The starting design is an antibody Fv directed at 8-oxo-dGTP diphosphatase from Chromatiales. All structures and binding effects described here are computed, not measured.

Target sequence: METLKEANQAVVVCGILEDAQGRIFVARRGADQALAGYWEFPGGKAEPGESLEAAVCREFREELALELRVGEEIGRTPIPGNGILELVALRAWTDDESPVLTVHDRWCWVSPAEAPGLDLAPADIPLLEAFIAGRSA

Starting design: VH: EVQLVQSGAEVKKPGSSVKVSCKASGGIFSNYETSWVRQAPGQGLEWMGGIFPALDLTNYAQKFQGRVTITADESTSTAYMELSSLRSEDTAVYYCARPDETSPHRFQSWGQGTLVTVSS VL: NFMLTQPHSVSESPGKTVTISCTRSSGSILLYGVYWYQQRPGSAPTTVIYRNTQRPSGVPDRFSGSIDSSSNSASLTISGLKTEDEADYYCQSSDSSLFYHVFGGGTKLTVL

Folding the sequences together gives this model.
Amino acid sequence: METLKEANQAVVVCGILEDAQGRIFVARRGADQALAGYWEFPGGKAEPGESLEAAVCREFREELALELRVGEEIGRTPIPGNGILELVALRAWTDDESPVLTVHDRWCWVSPAEAPGLDLAPADIPLLEAFIAGRSA
Amino acid sequence: EVQLVQSGAEVKKPGSSVKVSCKASGGIFSNYETSWVRQAPGQGLEWMGGIFPALDLTNYAQKFQGRVTITADESTSTAYMELSSLRSEDTAVYYCARPDETSPHRFQSWGQGTLVTVSS
Amino acid sequence: NFMLTQPHSVSESPGKTVTISCTRSSGSILLYGVYWYQQRPGSAPTTVIYRNTQRPSGVPDRFSGSIDSSSNSASLTISGLKTEDEADYYCQSSDSSLFYHVFGGGTKLTVL
Repeated sequence: METLKEANQAVVVCGILEDAQGRIFVARRGADQALAGYWEFPGGKAEPGESLEAAVCREFREELALELRVGEEIGRTPIPGNGILELVALRAWTDDESPVLTVHDRWCWVSPAEAPGLDLAPADIPLLEAFIAGRSA
Repeated sequence: EVQLVQSGAEVKKPGSSVKVSCKASGGIFSNYETSWVRQAPGQGLEWMGGIFPALDLTNYAQKFQGRVTITADESTSTAYMELSSLRSEDTAVYYCARPDETSPHRFQSWGQGTLVTVSS
Repeated sequence: NFMLTQPHSVSESPGKTVTISCTRSSGSILLYGVYWYQQRPGSAPTTVIYRNTQRPSGVPDRFSGSIDSSSNSASLTISGLKTEDEADYYCQSSDSSLFYHVFGGGTKLTVL
């Protein structure tokens, strides 16, 4: 990489939303974006002074018009090719399953077993592994 | 829908370098990875590395680290693979490949292949 | 890093069914996904299965993919075998490093 230009370590946060049936929320990056066609756990960079919980709530509101309740951290992984930037997954829930797309072109709720039928972004795969392991343990 | 056209066959001496080009037409070049995959005679496919121009990201298979350089020219939609310190074992067909818009992990489009022969 | 292991060759008669295995050494083959390619002599590979089980348009439904999570392996199954299916078959998977890919060693299918 491919390194982003940020001088300090930056943290990217995402939300793994679970519904009552144990399905998880994923959205597909639009055709005009880098990583087009990858499915991901939505999120974005935390802003200076912003908690990870506040960041994930803000990103879901901005990108999907969803309001979240946020739980514990599920895991974190380095973003490949950038050893100082990491992706952190927070457990979350929403009462409103009607997203409004802005940067994504599709969304769905899938079981963790069905998720590999979608092309998940590589950085999200270790986070999905952590989510599944946490449910089993 | 994406067409990949590679440069022509080359004959090289041991110790030299080769640079193969791969010009894409159709699709958005910078938003997709272009990979290089080689195949020695009678052997299997071997991923060498790839470049994702929009992310300024280049990755190499460990076997080729230090000998391969992959670059791209976005203005011409062309990727390049340069392999240095050539040995007879580097005799192979070299392919470029990239995914389609709906399945970014799949190598849907392949170039025609470039035969590189390394002999004294 | 990881490896994908395939049998070197398989053979079977026309009309029969053949299965080609692909075992991933580390990381879940199910979650990281497996892709299958067919290659005939002198030609570039073409996709026959993507995302574990999906067929591209134009690939006959006698080609199918499956996953066995307990052995961390995938299988390509070709039923109703035809002489035109004689080719080399490769599995491919990736890891969490963005755009890091690995091919299996390939399986030569002979249709006798």

Binder residues are marked HC (heavy chain) or LC (light chain) and numbered sequentially along each chain, not by an antibody scheme.

In CDR-H2, HC F52 and L55 rest on the target loop around L35, while HC P104 in CDR-H3 lies against target Y38 and D119. In CDR-L1, LC L30, L31 and Y32 cover a helical patch made of target P116, I125, L128, E129 and I132. From CDR-L3, LC S96, L98 and F99 meet target P126, P122 and L35, respectively. Target D119 takes a hydrogen bond from LC Y35 and forms a salt bridge with LC R51.

Each variant is built on and compared with the reference, the best design so far, which is initially the starting design.

## Variant 1: LC N52W

LC N52, in CDR-L2, only grazes target P116. Set against the reference, the N52W variant is predicted to bind more weakly.

No reliable pose emerges, so the new contacts are unknown. The bulky indole may be hard to accommodate beside LC R51 and its salt bridge.

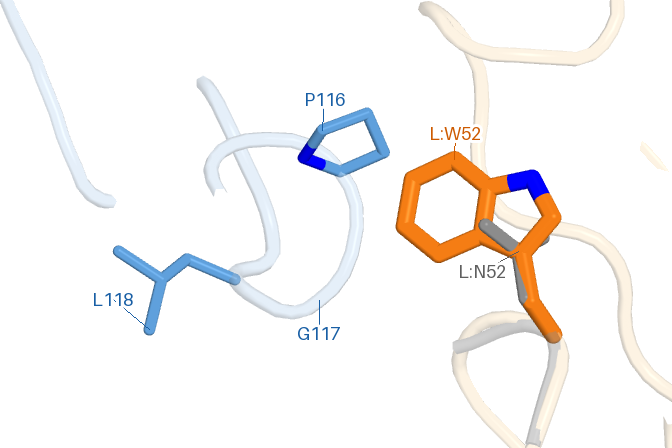
LC N52W, laid onto the earlier design's pose near target P116, G117 and L118, with the old side chain gray, the new one orange and target residues blue. The close-ups each come from a single predicted structure, whose polar contacts are dashed; the text follows the consensus of the predictions, so the two can differ.

## Variant 2: HC N31S + LC Y32F

HC N31 in CDR-H1 lightly brushes target A31 and Q33 through A36, and LC Y32 rests on target I125. The binder carrying both mutations underperforms the reference in predicted binding.

Its placement on the target is uncertain. Losing either the asparagine amide or the tyrosine hydroxyl could matter, and the two effects cannot be separated.

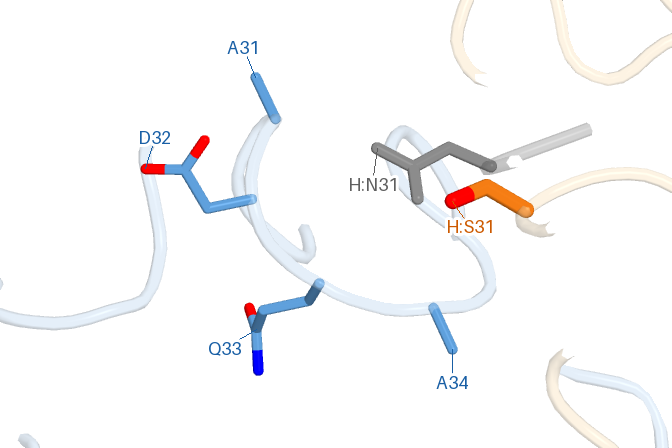
HC N31S beside target A31, D32, Q33 and A34.

## Variant 3: HC L57V + LC R51E

HC L57 in CDR-H2 has no lasting target contact. LC R51 in CDR-L2 lies against target G117 and D119, hydrogen-bonding to the backbone of the first and forming a salt bridge with the second. The modelled complex with both mutations is likely looser than the reference complex.

The variant finds no dependable pose. Putting a carboxylate opposite target D119 plausibly turns attraction into repulsion, although HC L57V may contribute too.

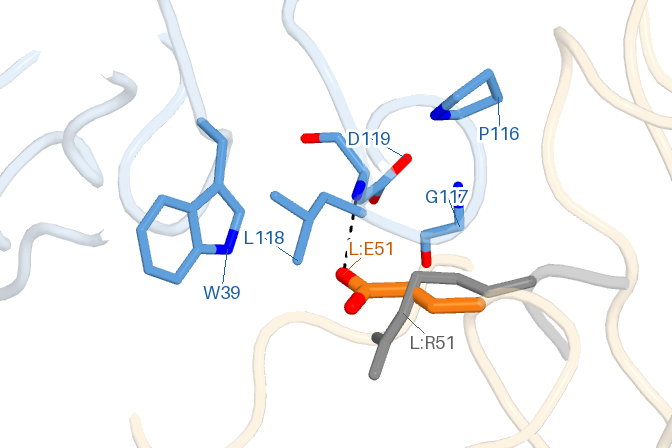
LC R51E with target W39 and P116 through D119.

## Variant 4: LC L30R + LC H101Q

LC L30 sits against target P116, while LC H101 in CDR-L3 makes no consistent contact. With these mutations included, the binder is expected to track the reference closely, and neither is kept.

LC R30 hydrogen-bonds to the backbone of target A113, and LC Q101 stays unengaged. The new bond may roughly repay the lost nonpolar contact.

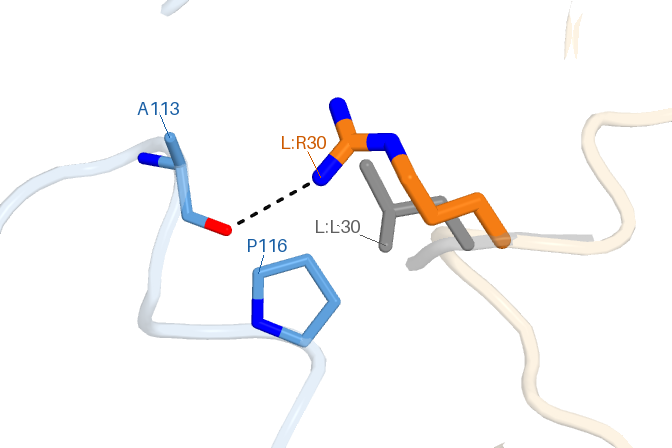
LC L30R near target A113 and P116.

## Variant 5: HC R106L + LC L98F

HC R106 in CDR-H3 has no stable contact with the target, and LC L98 leans on target P122. Compared with the reference, this variant is predicted to bind more tightly. It becomes the reference, and both mutations carry forward.

LC F98 reaches target P80, while HC L106 remains out of steady contact. Aromatic rings stack well on proline, which could explain the gain, but an indirect effect of removing the arginine's charge is also possible.

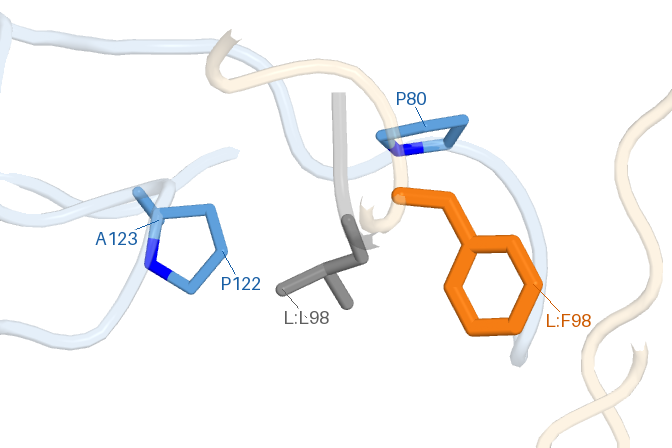
LC L98F among target P80, P122 and A123.

## Variant 6: HC I28L + HC N31E

Both positions are in CDR-H1. HC I28 skims target A31 and D32. In the current reference, HC N31 hydrogen-bonds to the backbone of target A31 and Q33 and lies against Q33. The binder carrying this pair falls short of the reference in computed binding.

There is no trustworthy pose to inspect. Glutamate cannot donate hydrogen bonds as asparagine does and might be repelled by target D32, though the share due to HC I28L is unknown.

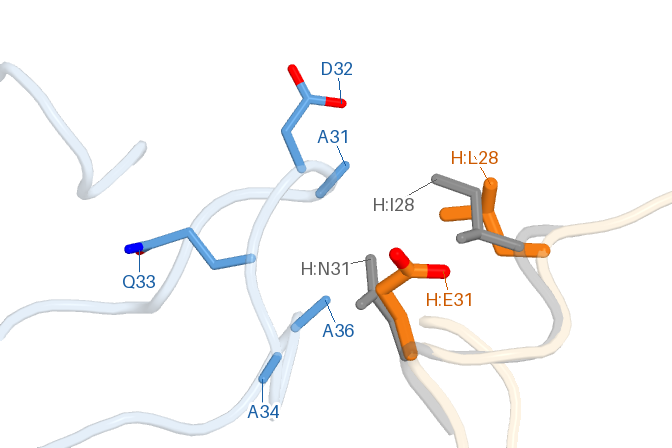
HC I28L + HC N31E, laid onto the earlier design's pose, with target A31 through A34 and A36.

## Variant 7: HC N31L

This mutation alone replaces the amide that bonds to the backbone of target A31 and Q33 with a nonpolar group of similar size. The resulting complex is predicted to be far looser than with the reference.

The binder cannot be placed with confidence. A leucine side chain makes no hydrogen bonds, so it probably leaves those backbone groups without a partner.

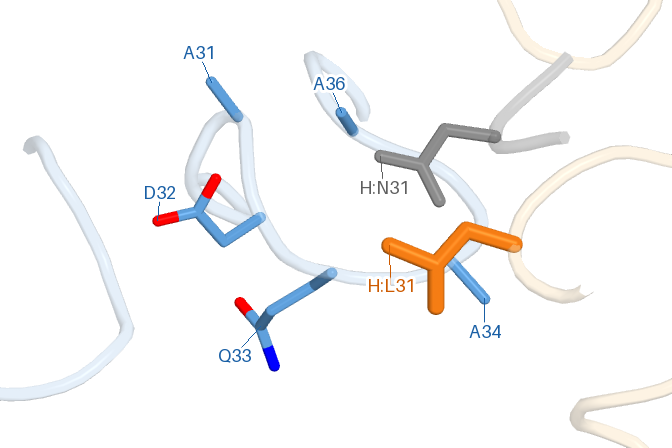
HC N31L facing target A31 through A34 and A36.

## Variant 8: HC N31M

Here a longer, flexible methionine replaces the same asparagine beside target A31 and Q33. As long as HC N31M is present, the binder is expected to underperform the reference.

The pose is again unresolved. Methionine may adapt more easily than branched leucine, hence the smaller penalty. All four replacements, alone or paired, fare worse, suggesting that this site favors asparagine's particular reach and hydrogen bonding.

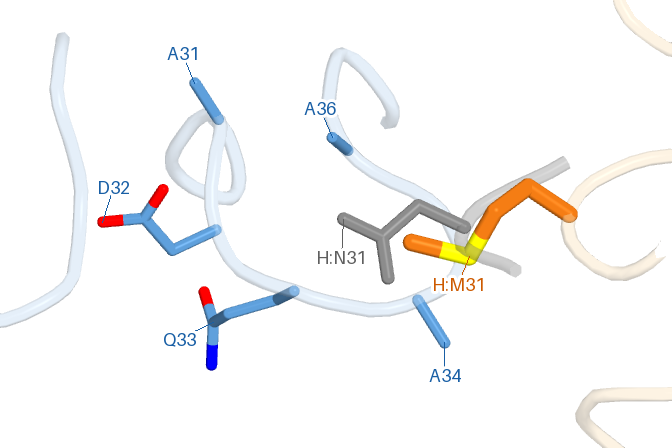
HC N31M next to target A31 through A34 and A36.

## Variant 9: LC S94I

LC S94 lies in CDR-L3 and does not regularly touch the target. Against the reference, the S94I variant is predicted to bind far more tightly, and it becomes the new reference.

LC I94 makes only glancing contact with target P122 and I125, too little to explain so large a gain. It may fill space beside this nonpolar patch or steady the shape of CDR-L3.

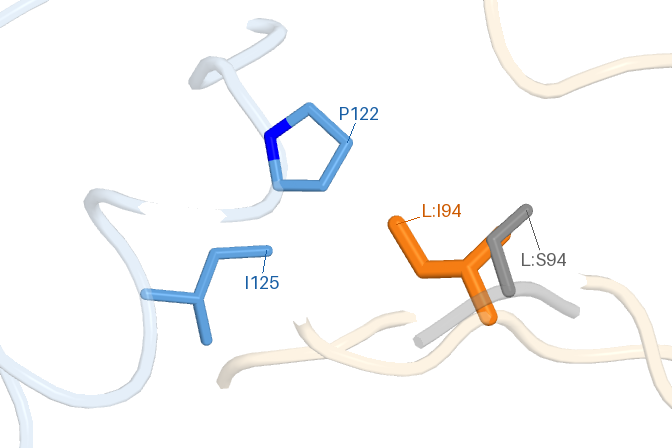
LC S94I with target P122 and I125.

## Variant 10: LC L30R + LC S97D

LC L30 rests on target P116, and LC S97 in CDR-L3 just reaches target P122. Carrying both mutations, the binder trails the reference in predicted binding.

LC R30 keeps the contact with target P116 and bonds to the backbone of target A113, whereas LC D97 has no steady partner. Since LC L30R was tolerated in variant 4, suspicion falls on the new carboxylate near a nonpolar surface, but neither mutation is tested alone.

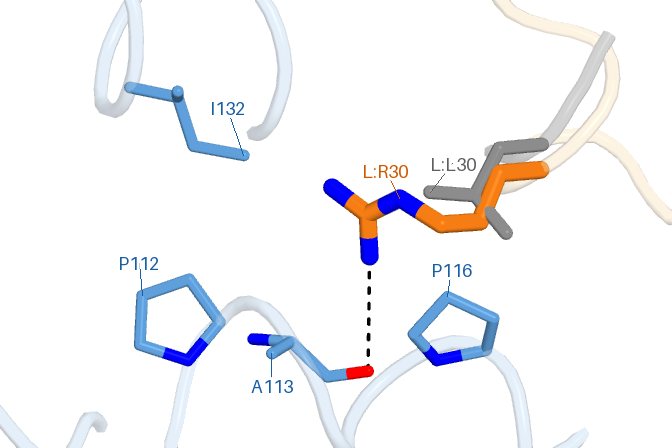
LC L30R among target P112, A113, P116 and I132.

## Variant 11: HC P104G

The ring of HC P104 presses against target Y38 and D119. With glycine there, the modelled complex is likely much looser than the reference complex.

The backbone of HC G104 hydrogen-bonds to both residues, and LC F99 gains contacts with target Y38 and P122. These additions apparently cannot replace a side chain filling the site, and glycine may also make CDR-H3 too mobile.

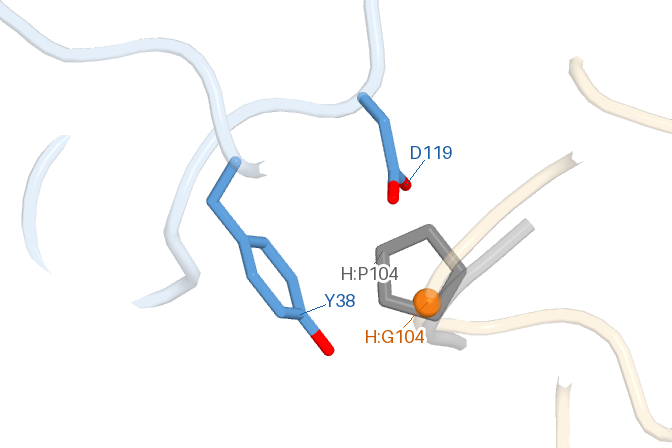
HC P104G opposite target Y38 and D119.

## Variant 12: LC Y35H

LC Y35 in CDR-L1 is only in marginal contact with target D119 in the current reference. With Y35H included, the binder is expected to bind less well than the reference.

LC H35 has no persistent target contact. The shorter ring may fail to reach target D119 or support the neighboring loops less well, as the faint lost contact explains little by itself.

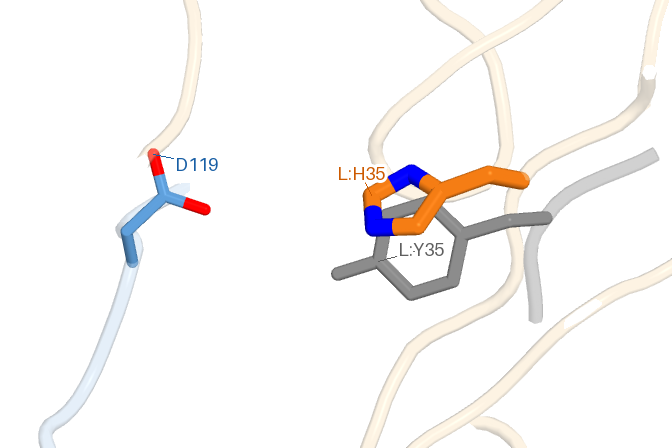
LC Y35H and target D119.

## Variant 13: LC F98V

LC F98 now lies against both target L35 and P80. Relative to the reference, the F98V variant is predicted to bind more weakly.

LC V98 retains only target P80, which LC S97 now also meets and HC L57 no longer does. Valine seems too small to span the site. This supports a large side chain here, consistent with variant 5.

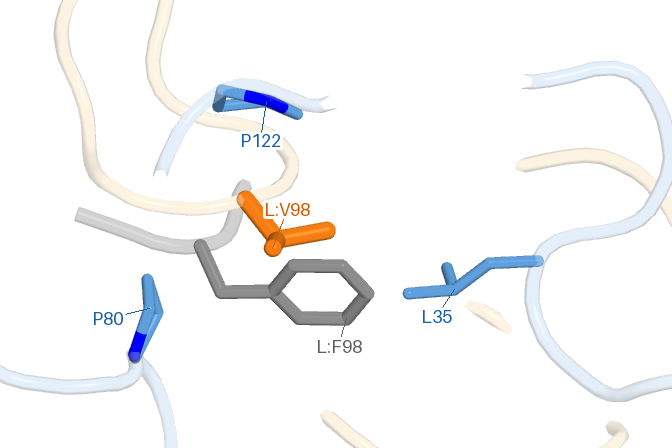
LC F98V with target L35, P80 and P122.

## Variant 14: LC S96L

LC S96 is tucked against target P126. The binder carrying S96L falls far below the reference in computed binding.

No convincing bound arrangement is found. The serine probably occupies a tight space, where leucine would push CDR-L3 away from the target helix despite suiting its nonpolar character.

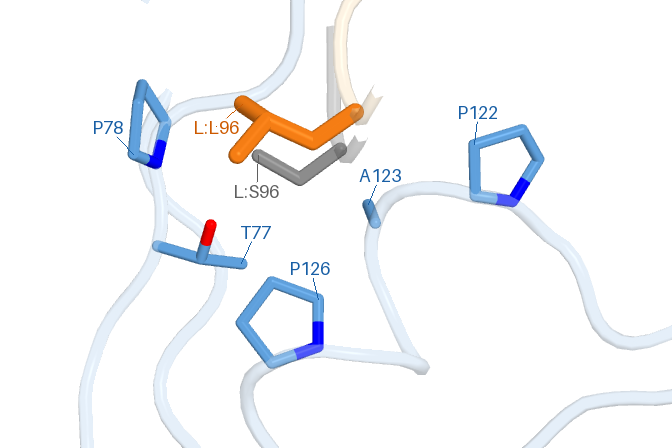
LC S96L near target T77, P78, P122, A123 and P126.

## Variant 15: HC S103V

In the reference, HC S103 in CDR-H3 hydrogen-bonds to target D119. The complex bearing S103V is predicted to be far looser than the reference complex.

HC V103 makes no sustained contact, and HC L55 loses its contact with target A34. The likely cost is removing a hydroxyl partner from the target's carboxylate, perhaps with a shift of the heavy chain.

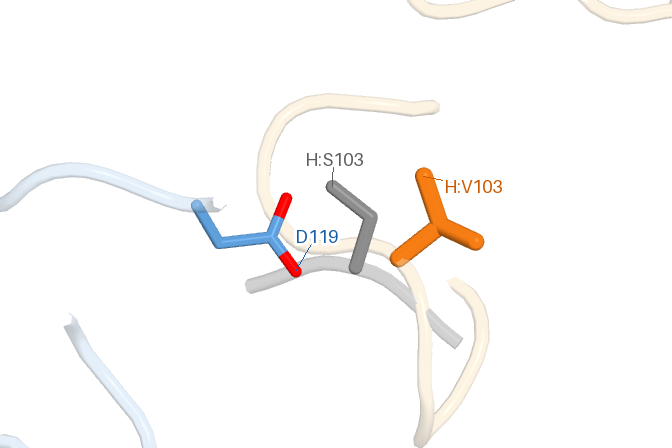
HC S103V beside target D119.

## Variant 16: HC P104K

Lysine replaces the proline that lies against target Y38 and D119. With HC P104K in place, the binder is expected to outbind the reference, and the mutation is kept.

HC K104 preserves both contacts, extends over target G37 and hydrogen-bonds to the backbone of target A36. Its own backbone also bonds to target D119, which proline, lacking an NH, cannot do as a donor. HC L57 and LC F98 both lose target P80. Glycine offered backbone bonds too, so lysine's advantage probably lies in combining such a bond with a long side chain that covers the surface.

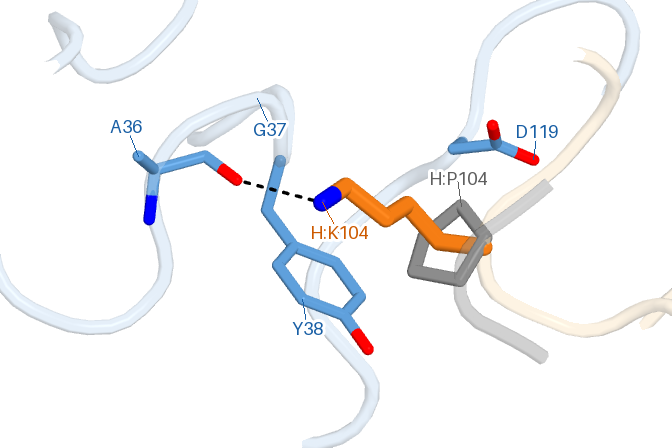
HC P104K along target A36, G37, Y38 and D119.

## The resulting design

The best design overall is variant 16, which carries HC P104K + HC R106L + LC S94I + LC L98F. Its predicted binding is far better than that of the starting design, and its interface is modelled with confidence.

Final sequence: VH: EVQLVQSGAEVKKPGSSVKVSCKASGGIFSNYETSWVRQAPGQGLEWMGGIFPALDLTNYAQKFQGRVTITADESTSTAYMELSSLRSEDTAVYYCARPDETSKHLFQSWGQGTLVTVSS VL: NFMLTQPHSVSESPGKTVTISCTRSSGSILLYGVYWYQQRPGSAPTTVIYRNTQRPSGVPDRFSGSIDSSSNSASLTISGLKTEDEADYYCQSIDSSFFYHVFGGGTKLTVL

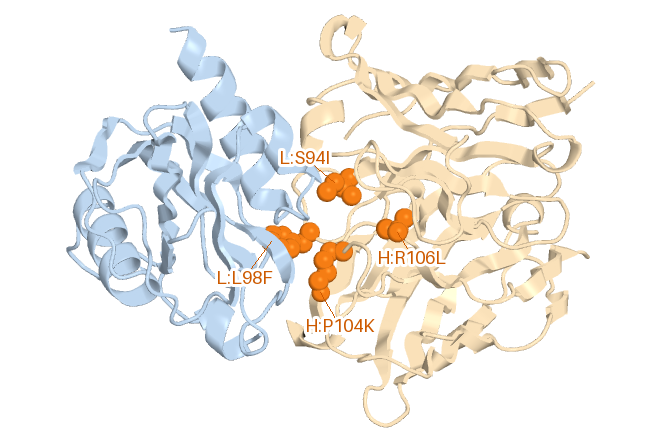
The whole final complex, with the target pale blue, the binder pale orange and the side chains that differ from the start as orange spheres.

## What this target wants

The predictions favor polar partners around target D119: a hydroxyl at HC 103, a backbone hydrogen bond from HC 104 and a salt bridge from LC R51. Lysine is the best residue tried at HC 104, lying along target A36 to Y38. Beside it, HC H105 contacts target Y38 and P122 and bonds to the backbone of target L120. Asparagine is preferred at HC 31 and tyrosine at LC 35, although neither is among the main final contacts.

Around this center, the predictions favor nonpolar coverage. HC F52, HC L55, LC F98 and LC F99 gather on target L35, with LC F98 also covering target P122 and A123, while LC L30, L31 and Y32 hold the helical patch. Size preferences vary along CDR-L3, with isoleucine favored at LC 94, a small serine at LC 96 and a large aromatic at LC 98.

The mutations most clearly to avoid are HC N31L, HC S103V, HC P104G and LC S96L, with smaller predicted losses for HC N31M, LC Y35H, LC N52W and LC F98V. Acidic residues at HC 31, LC 51 and LC 97 also look unfavorable, though each appears only alongside another mutation.